# Nanobody designs against biotin--[biotin carboxyl-carrier protein] ligase

The target is biotin--[biotin carboxyl-carrier protein] ligase from Bacteria candidate phyla.

Target sequence: MIATDLLSVEGIRRGLGASTVGRQLYLFGEVQSTNVALRSLAREGAVEGTVVLAESQRAGRGRLGREWFSPSGVNLYASVLFRPHFAPRQAPCFSFIASLAAADAVKELGPSPAIKWPNDLLVDRKKVAGSLVECATRGDEIEFLILGIGINVNVPLSALRAALGLAGVNATSLAAVLGQEVDRNALAASYLTHLDGWARRYKAGGPEPILAAWRERDILTGRRIEVRGEGGGFEGRALGVDGDGHLLVDDSHGQRHIALSEEIRILE

Starting nanobody binder, numbered sequentially along the chain: QVQLQESGGGLVQAGGSLRLSCAASGNISSINDMGWYRQAPGKEREFVAAITRRGNAFYADSVKGRFTISRDNAKNTVYLQMNSLKPEDTAVYYCASGDAIYWGQGTQVTVSS

The predicted pose of the binder on its target:
């Protein structure tokens, strides 16, 4: 069997069973972002479970207007389309399935990953993956939901640090953690398979199974953190996520805050 | 334990070319990616280029389009082809493993105007 560093639809499908996620796979050499490409397909009627993968992204998207460093041939950039029947306020909790699926896929390689609210996947306290949920709404309903993920798989740490500057001190790749290259086709198939499983658990039991699993992987609870957002920054102790997937924080004055999408820094 | 040995440095006029080599020996199975850094007098060491085992190459903006990194896995050797050299490329060039644990001794590159 020939091991290949290139993504291939056939290579990924070998790892997928009767999964709804990944029944339609689109693999591109380069896109602006996989979320943008999939949004176009969704507006043209693509079905739930449609996946867009790319070898590189010209303008990869992170949270809060940031870029996701997306070099060719070394990482995983994937977006998955959902057409859920729940309200938009439930999207943050639903989106946790990306981090859970990535955690499951990474754990199969050996490491014990953790999740930093809302969507960062960490190994040894350094970021290996980030996810981004985007919704299209019609009135009070979700027309479709796009769940994108970027995973640092085989990218050299030197390149990652050069691209990310100071933030690069807190980033790593799976290959760097393991000391060897990772099969990206196998990883993609594992991620998509686990994502399908978590999506099905959400459909069957609502948010609670997702929240329970997420809390087991949560790195923030009990730690002193800095919260930076629209109303300015503050420090406090993370209490975990509420039923809607928002972060609860007690500040030093005993006041409880709810963080919705703010940037979090672990202080200790 | 891994040893990294650079060669190919020297003095060259602006606009000229040099090719650096980095041979790896020892427990090389623990090395996945390899790269080049450089350090000019009075400055911090900076990233130049990196290459994965499968040949995916990465470059600092300051050298992109002028430098090319390559590797020969059978020889455990990484190369840096430096074209269109400028005086600001003057530095000691270091070969390093991707995890920055193993470093070569460095080779001087001097680009005269």
């Amino acid at each position: 069997m020939i091991a290949t560093d290139l993504l291939s639809v056939e290579g990924i499908r070998r790892g997928l069973g009767a999964s709804t996620v990944g029944r339609q796979l689109y693999l591109f050499g380069e896109v602006q972002s996989t979320n943008v490409a999939l949004r176009s397909l969704a507006r043209e009627g693509a079905v739930e479970g449609t996946v867009v993968l790319a070898e590189s992204q010209r303008a990869g998207r992170g949270r809060l207007g940031r870029e996701w460093f997306s070099p060719s041939g070394v990482n995983l950039y994937a977006s998955v389309l959902f057409r859920p029947h729940f309200a938009p306020r439930q999207a943050p909790c639903f989106s946790f399935i990306a981090s859970l699926a990535a955690a499951d896929a990474v754990k199969e390689l050996g490491p014990s990953p953790a999740i930093k609210w809302p969507n960062d996947l960490l190994v040894d306290r350094k970021k290996v993956a980030g996810s981004l949920v985007e919704c299209a709404t019609r009135g009070d309903e979700i027309e479709f939901l796009i769940l994108g993920i970027g995973i640092n798989v085989n990218v050299p740490l030197s390149a990652l640090r050069a691209a990310l500057g100071l933030a690069g001190v807190n980033a790593t790749s799976l290959a760097a953690v393991l000391g060897q290259e990772v099969d990206r086709n196998a990883l993609a198939a594992s991620y998509l398979t686990h994502l399908d499983g978590w999506a099905r658990r959400y459909k069957a039991g609502g948010p609670e199974p997702i929240l329970a699993a997420w809390r087991e992987r949560d790195i923030l609870t009990g730690r002193r953190i800095e919260v930076r957002g629209e109303g300015g920054g503050f420090e406090g102790r993370a209490l975990g996520v509420d039923g809607d997937g928002h972060l609860l924080v007690d500040d030093s004055h005993g006041q409880r805050h709810i963080a919705l999408s703010e940037e979090i820094r672990i202080l200790e | 334990q891994v040893q990294l040995q650079e060669s190919g440095g020297g003095l060259v006029q602006a606009g000229g070319s040099l090719r650096l080599s980095c041979a790896a020996s020892g427990n090389i199975s623990s090395i996945n990616d390899m790269g080049w850094y450089r350090q000019a007098p009075g400055k911090e060491r900076e990233f130049v280029a990196a290459i994965t085992r499968r040949g995916n190459a990465f470059y600092a903006d300051s050298v992109k389009g002028r430098f090319t990194i390559s590797r020969d896995n059978a020889k455990n050797t990484v190369y840096l082809q430096m074209n269109s050299l400028k005086p600001e490329d003057t530095a000691v060039y270091y070969c390093a493993s991707g995890d920055a644990i193993y470093w070569g001794q460095g080779t001087q590159v001097t680009v005269s105007s």

All structures and binding outcomes here are computational predictions, and none has been measured.

## Design 1: Ser30Asn + Asp99Asn

Neither Ser30 in the binder's CDR1 nor Asp99 in its CDR3 makes lasting contact with the target. With both changed to asparagine, the complex is predicted to be tighter than with the starting nanobody.

Asn30 grazes target Gly179, and Asn99 rests against target Leu157. Replacing a carboxylate with a neutral amide may make it easier for position 99 to sit beside a hydrophobic side chain, although the two mutations share the credit. This becomes the working design.

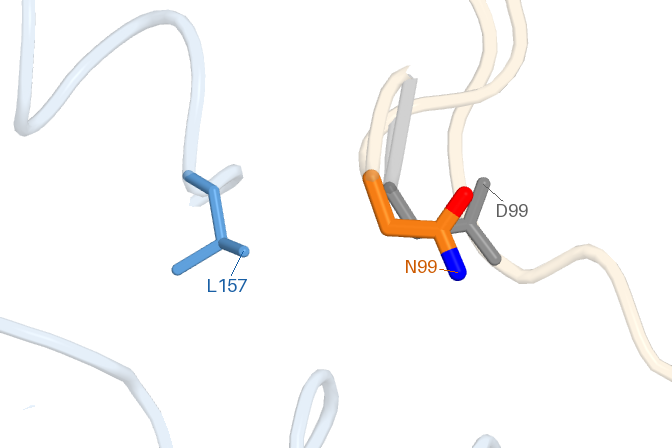
Asp99Asn beside target Leu157, with the old side chain in gray, the new one in orange and the target in blue. Only one of the repeated predictions is pictured each time, with dashes for its possible hydrogen bonds; the text counts only contacts that most of the models share.

## Design 2: Asn32Tyr + Ala50Val

Binder Asn32 in CDR1 hydrogen-bonds to the backbone of target Gly179 and lies against Gln180. Ala50 in CDR2 touches target Pro156. With Asn32Tyr + Ala50Val installed, the nanobody is expected to be a superior binder.

Tyr32 gives up the hydrogen bond and meets target Ala175 and Glu181, while Val50 stays on Pro156. Valine may cover the nonpolar proline ring more fully, and tyrosine offers a broad packing surface, but their contributions cannot be separated here. Both join the working design.

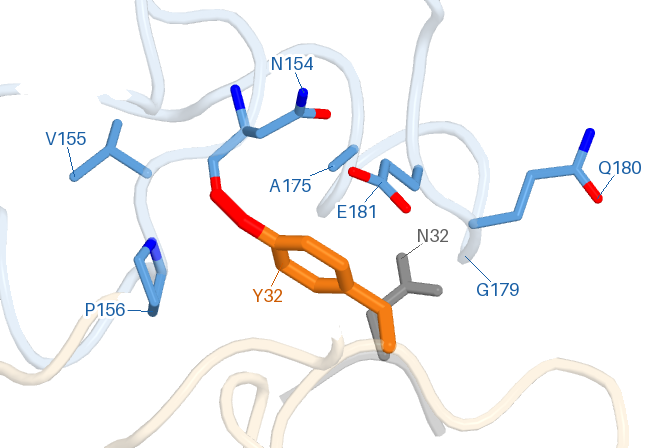
Asn32Tyr among target Pro156, Ala175, Gly179, Gln180 and Glu181.

## Design 3: Tyr32Ala + Gly55Leu

Binder Tyr32 lies against target Ala175 and Glu181, and Gly55 in CDR2 just brushes target Ile2. Tyr32Ala + Gly55Leu is predicted to be unfavorable for binding.

Neither new residue holds a contact, and binder Asn99 loses target Leu157. Alanine is probably too short to reach the surface that tyrosine covers. Replacing glycine could also strain the CDR2 turn, so either mutation may be responsible. The working design is unchanged.

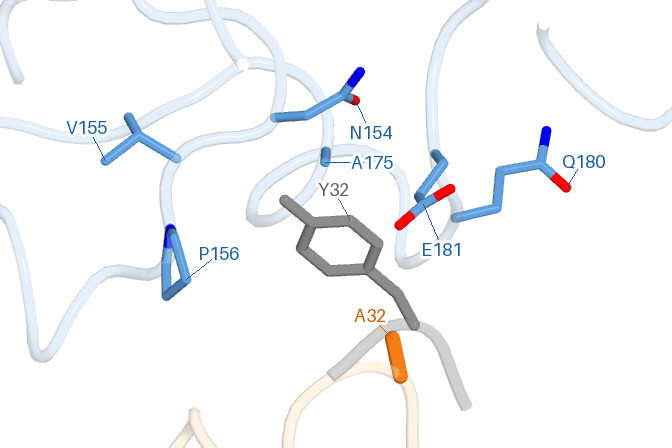
Tyr32Ala near target Pro156, Ala175, Gln180 and Glu181.

## Design 4: Asn30Asp

Binder Asn30 sits at the edge of the interface, lightly touching target Gly179 and Gln180. The complex bearing Asn30Asp is likely looser than with the working design.

Asp30 retains only a faint contact with Gly179. Since the shape hardly changes, the added charge is a plausible cause: this target loop presents backbone carbonyls and the acidic Glu181. Asn30 stays.

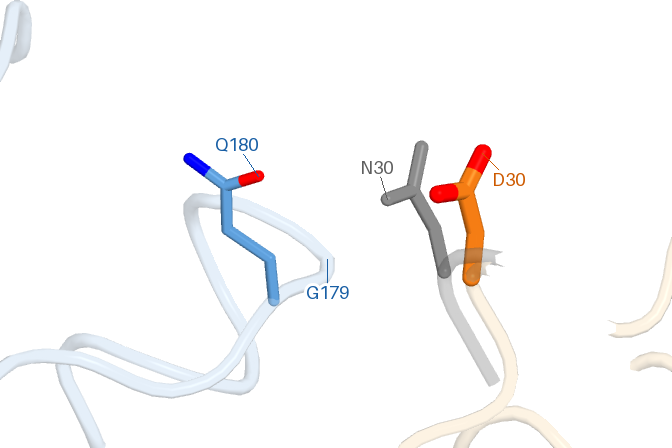
Asn30Asp next to target Gly179 and Gln180.

## Design 5: Asp33Phe + Phe58Ile

Binder Asp33 in CDR1 touches target Pro156. Phe58 in CDR2 spreads across target Pro71, Val74, Pro156 and Ala159. With Asp33Phe + Phe58Ile installed, the nanobody is predicted to be a far inferior binder.

The modelled binding position is too uncertain to yield contacts. Isoleucine may fail to span the nonpolar patch covered by the aromatic ring, or a phenylalanine at 33 may crowd Pro156. Neither is carried forward.

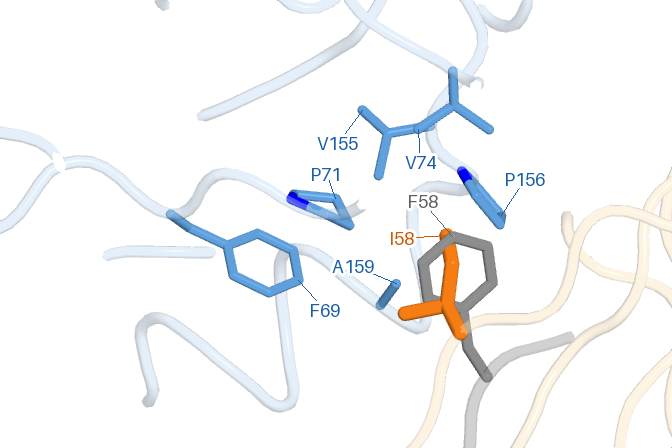
Phe58Ile with target Pro71, Val74, Val155, Pro156 and Ala159.

## Design 6: Val50Ala + Arg54Asn

Binder Val50 rests on target Pro156. Arg54 in CDR2 contacts target Asp5 and forms a salt bridge with Glu181. Val50Ala + Arg54Asn is computed to be strongly unfavorable for binding.

No reliable arrangement of the complex emerges. The pair trims the packing at Pro156 and removes the salt bridge at once. Alanine at 50 was tolerated in the starting nanobody, so the trouble may lie with Asn54 or with the combination. Both mutations are dropped.

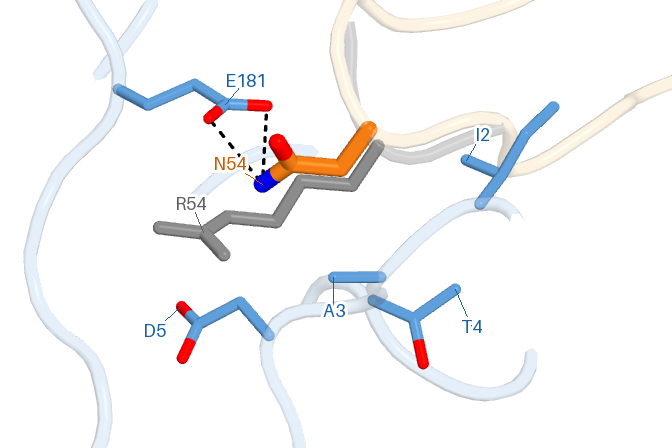
Arg54Asn near target Ile2, Ala3, Asp5 and Glu181.

## Design 7: Tyr32Gln + Val50Asn

Binder Tyr32 contacts target Ala175 and Glu181, while Val50 covers Pro156. The complex bearing Tyr32Gln + Val50Asn is likely much looser than with the working design.

Here too the nanobody's placement is uncertain. An amide at 50 would face a proline ring that offers it no hydrogen-bond partner, which could be costly, but the loss of the ring at 32 may contribute. The working design keeps Tyr32 and Val50.

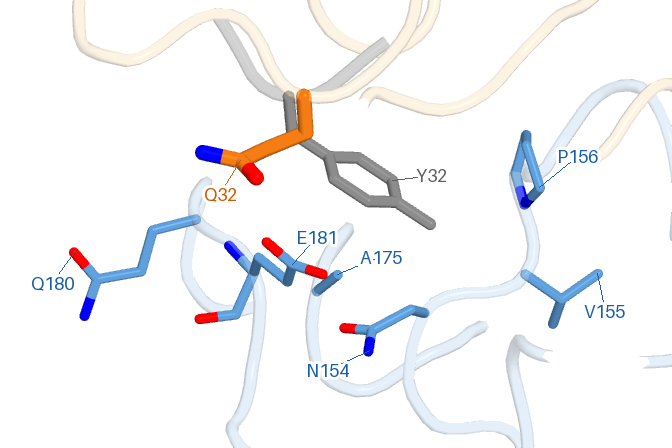
Tyr32Gln beside target Pro156, Ala175, Gln180 and Glu181.

## Design 8: Asn56Ser

Binder Asn56 in CDR2 leans on Val74, in a target loop. With Asn56Ser installed, the nanobody is expected to be an inferior binder.

Ser56 only skims target Ser72, Gly73 and Val74. Binder Arg54 gains a hydrogen bond to the backbone of target Ala3, which evidently does not compensate. Serine seems too short to sit firmly against this loop, and it is not kept.

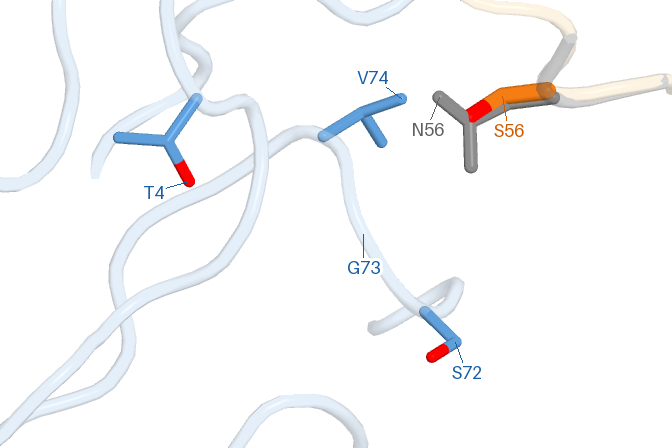
Asn56Ser alongside target Ser72, Gly73 and Val74.

## Design 9: Asn56Asp

This design again replaces binder Asn56, the neighbor of target Val74, now with a charged residue of nearly the same shape. Asn56Asp is predicted to be strongly unfavorable for binding.

The model gives no trustworthy complex to inspect. Aspartate lacks the amide's hydrogen-bond donor and would put negative charge near nonpolar Val74 and acidic Asp5 of the target, so size alone appears insufficient here. Asn56 remains.

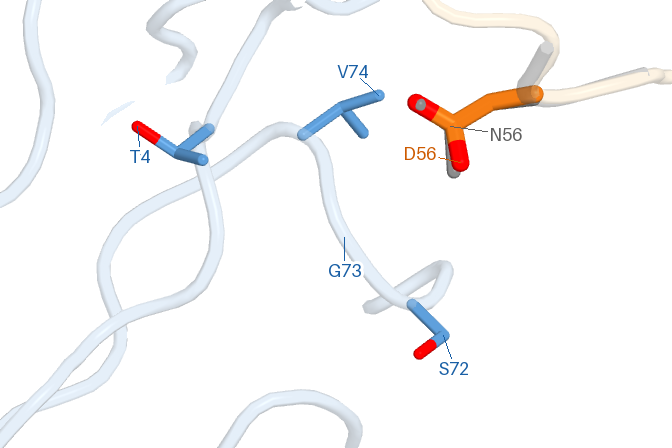
Asn56Asp near target Thr4, Ser72, Gly73 and Val74.

## Design 10: Arg54Ser

Binder Arg54 lies against target Asp5 and Glu181, forming a salt bridge with the latter. The complex bearing Arg54Ser is likely tighter than with the working design.

Ser54 hydrogen-bonds to Glu181. A compact hydroxyl may engage this carboxylate without the cost of immobilizing a long, flexible arginine. The salt bridge thus appears dispensable, and its loss alone is unlikely to explain design 6, where asparagine accompanied Val50Ala. Ser54 enters the working design.

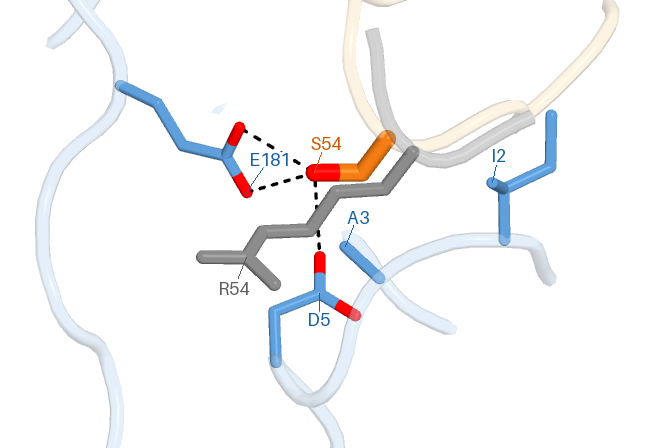
Arg54Ser with target Ala3, Asp5 and Glu181.

## Design 11: Asp33Glu

Binder Asp33 touches target Pro156, and the mutation lengthens it while preserving its charge. With Asp33Glu installed, the nanobody is predicted to be a superior binder.

Glu33 still contacts Pro156, and binder Asn56 gains a hydrogen bond to the backbone of target Gly73. The extra methylene may lie along the proline while letting the carboxylate reach farther out, and the new bond suggests a small shift in seating. Glu33 is carried forward.

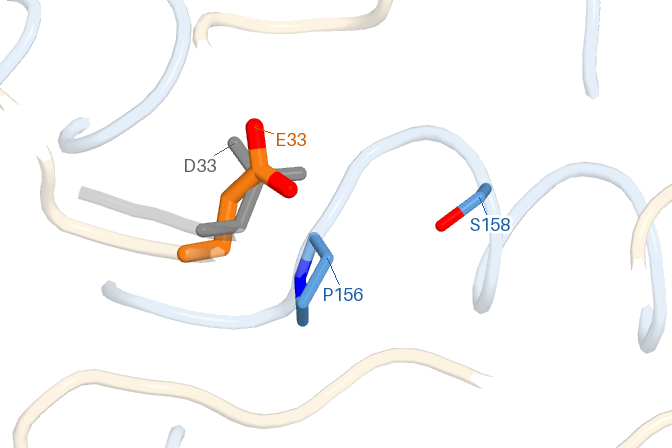
Asp33Glu beside target Pro156 and Ser158.

## Design 12: Ala57Pro + Ile101Lys

Binder Ala57 in CDR2 and Ile101 in CDR3 both lack persistent target contacts. Ala57Pro + Ile101Lys is computed to be favorable for binding.

The new residues also stay clear of the target, but binder Phe58 now reaches target Val155. Proline might stiffen the backbone between Asn56 and Phe58. The contacts reveal no role for lysine, and neither mutation is tested alone. Both join the working design.

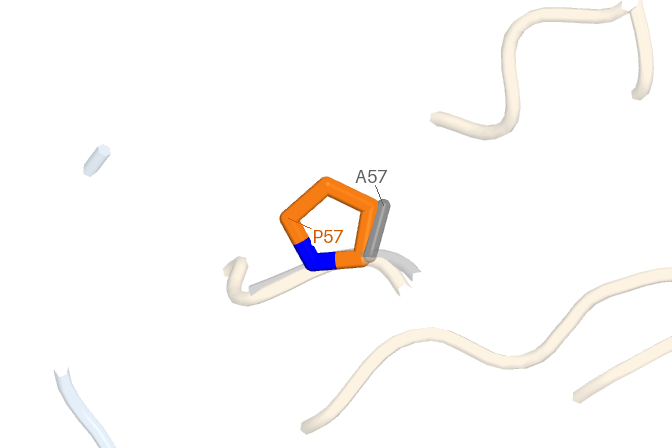
Ala57Pro, with no target residue close enough to be drawn.

## Design 13: Tyr32Asn

By now binder Tyr32 touches target Pro156, Ala175, Ala176, Gln180 and Glu181. The complex bearing Tyr32Asn, which restores the starting residue, is likely about as tight as with the working design.

Asn32 contacts only Gln180, so the tyrosine's wider footprint brings no clear predicted advantage. This hints that Val50 mattered in design 2, although the surrounding sequence has since changed. The working design retains Tyr32.

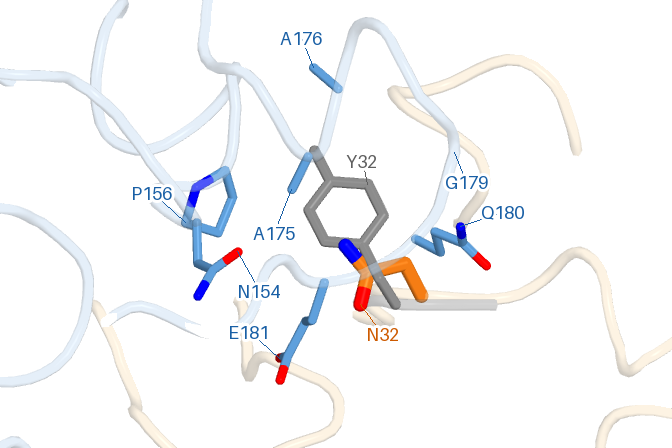
Tyr32Asn among target Pro156, Ala175, Ala176, Gln180 and Glu181.

## Design 14: Tyr32Leu + Asn99Leu

Binder Tyr32 spans target Pro156, Ala175, Ala176, Gln180 and Glu181, and Asn99 rests against Leu157. With Tyr32Leu + Asn99Leu installed, the nanobody is expected to be an inferior binder.

Leu32 meets target Ala175, Gly179, Gln180 and Glu181, while Leu99 touches Leu157 and Ala176. Both still reach the target, so contacts alone do not explain the decline. One or both sites may prefer a side chain with a polar group. Neither leucine is kept.

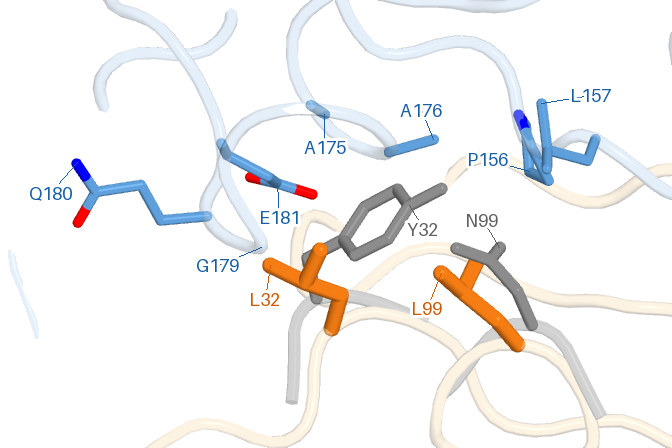
Tyr32Leu + Asn99Leu with target Pro156, Leu157, Ala175, Ala176, Gln180 and Glu181.

## Design 15: Tyr32Arg

Binder Tyr32, which lies between target Pro156 and the stretch from Ala175 to Glu181, is exchanged for a long, positive side chain. Tyr32Arg is predicted to be strongly unfavorable for binding.

Arg32 contacts target Gly179 and Gln180 and forms no salt bridge with Glu181. The backbone of binder Ser54 also loses its hydrogen bond to Glu181. Because asparagine does well with little contact, lost packing is an unlikely full explanation, and arginine may instead disturb the fit around Glu181. Tyr32 stays.

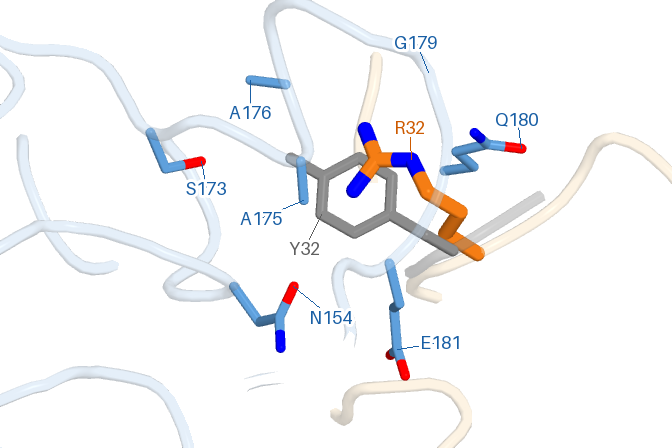
Tyr32Arg near target Ala175, Gly179, Gln180 and Glu181.

## Design 16: Asn56Leu

Binder Asn56 now hydrogen-bonds to target Asp5 and lies against Gly73 and Val74. The complex bearing Asn56Leu is likely looser than with the working design.

Leu56 touches only Gly73. Binder Ser54 loses a hydrogen bond to target Glu181, and Phe58 loses target Val155. Leucine cannot donate a side-chain hydrogen bond to Asp5 and seems to unsettle its CDR2 neighbors. Taken with serine and aspartate, this suggests a need for both the reach and the neutral donor of asparagine. The mutation is dropped.

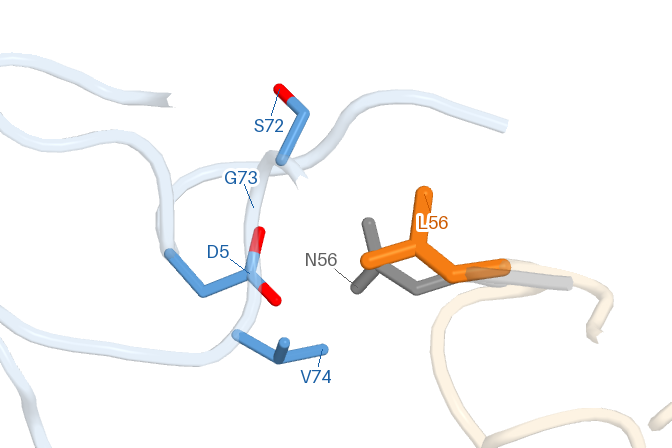
Asn56Leu with target Asp5, Ser72, Gly73 and Val74.

## The final design

The best overall is design 12, carrying Ser30Asn + Asn32Tyr + Asp33Glu + Ala50Val + Arg54Ser + Ala57Pro + Asp99Asn + Ile101Lys. It is predicted to bind far better than the starting nanobody, with a confidently modelled interface.

Final sequence: QVQLQESGGGLVQAGGSLRLSCAASGNISNIYEMGWYRQAPGKEREFVAVITRSGNPFYADSVKGRFTISRDNAKNTVYLQMNSLKPEDTAVYYCASGNAKYWGQGTQVTVSS

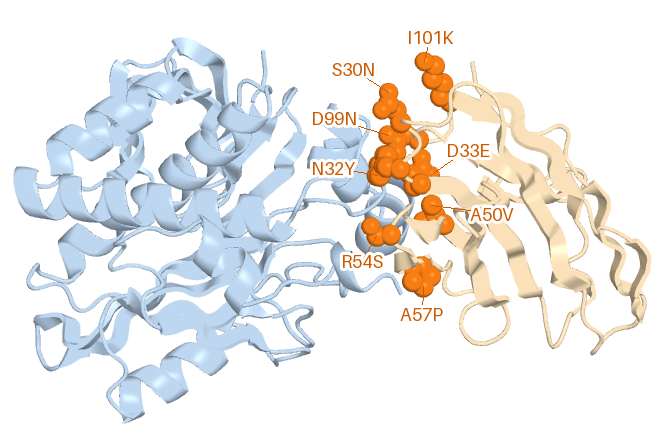
The final complex, with the target in pale blue, the binder in pale orange and side chains that differ from the start as orange spheres.

## What the target wants from a binder

The predictions favor close packing around target Pro156, supplied by binder Tyr32, Glu33, Val50, Thr52 and Phe58. Phe58 extends this over target Pro71, Val74, Val155 and Ala159, while framework Phe47, never varied, covers helical Ser158 and Ala162. A small hydrophobe at 50 and an aromatic ring at 58 look worth keeping, though both are changed only in paired mutations. Glutamate is preferred to aspartate at 33.

Facing the acidic target residues Asp5 and Glu181, the predictions favor neutral hydrogen-bond donors: serine over arginine at binder 54, and asparagine over serine, leucine and especially aspartate at 56. Position 32 accepts tyrosine or asparagine about equally. Asn30 with Asn99, and Pro57 with Lys101, are favored as pairs.

The clearest things to avoid are aspartate at binder 30 or 56 and arginine at 32. Added hydrophobic bulk or a wider footprint does not by itself improve predicted binding.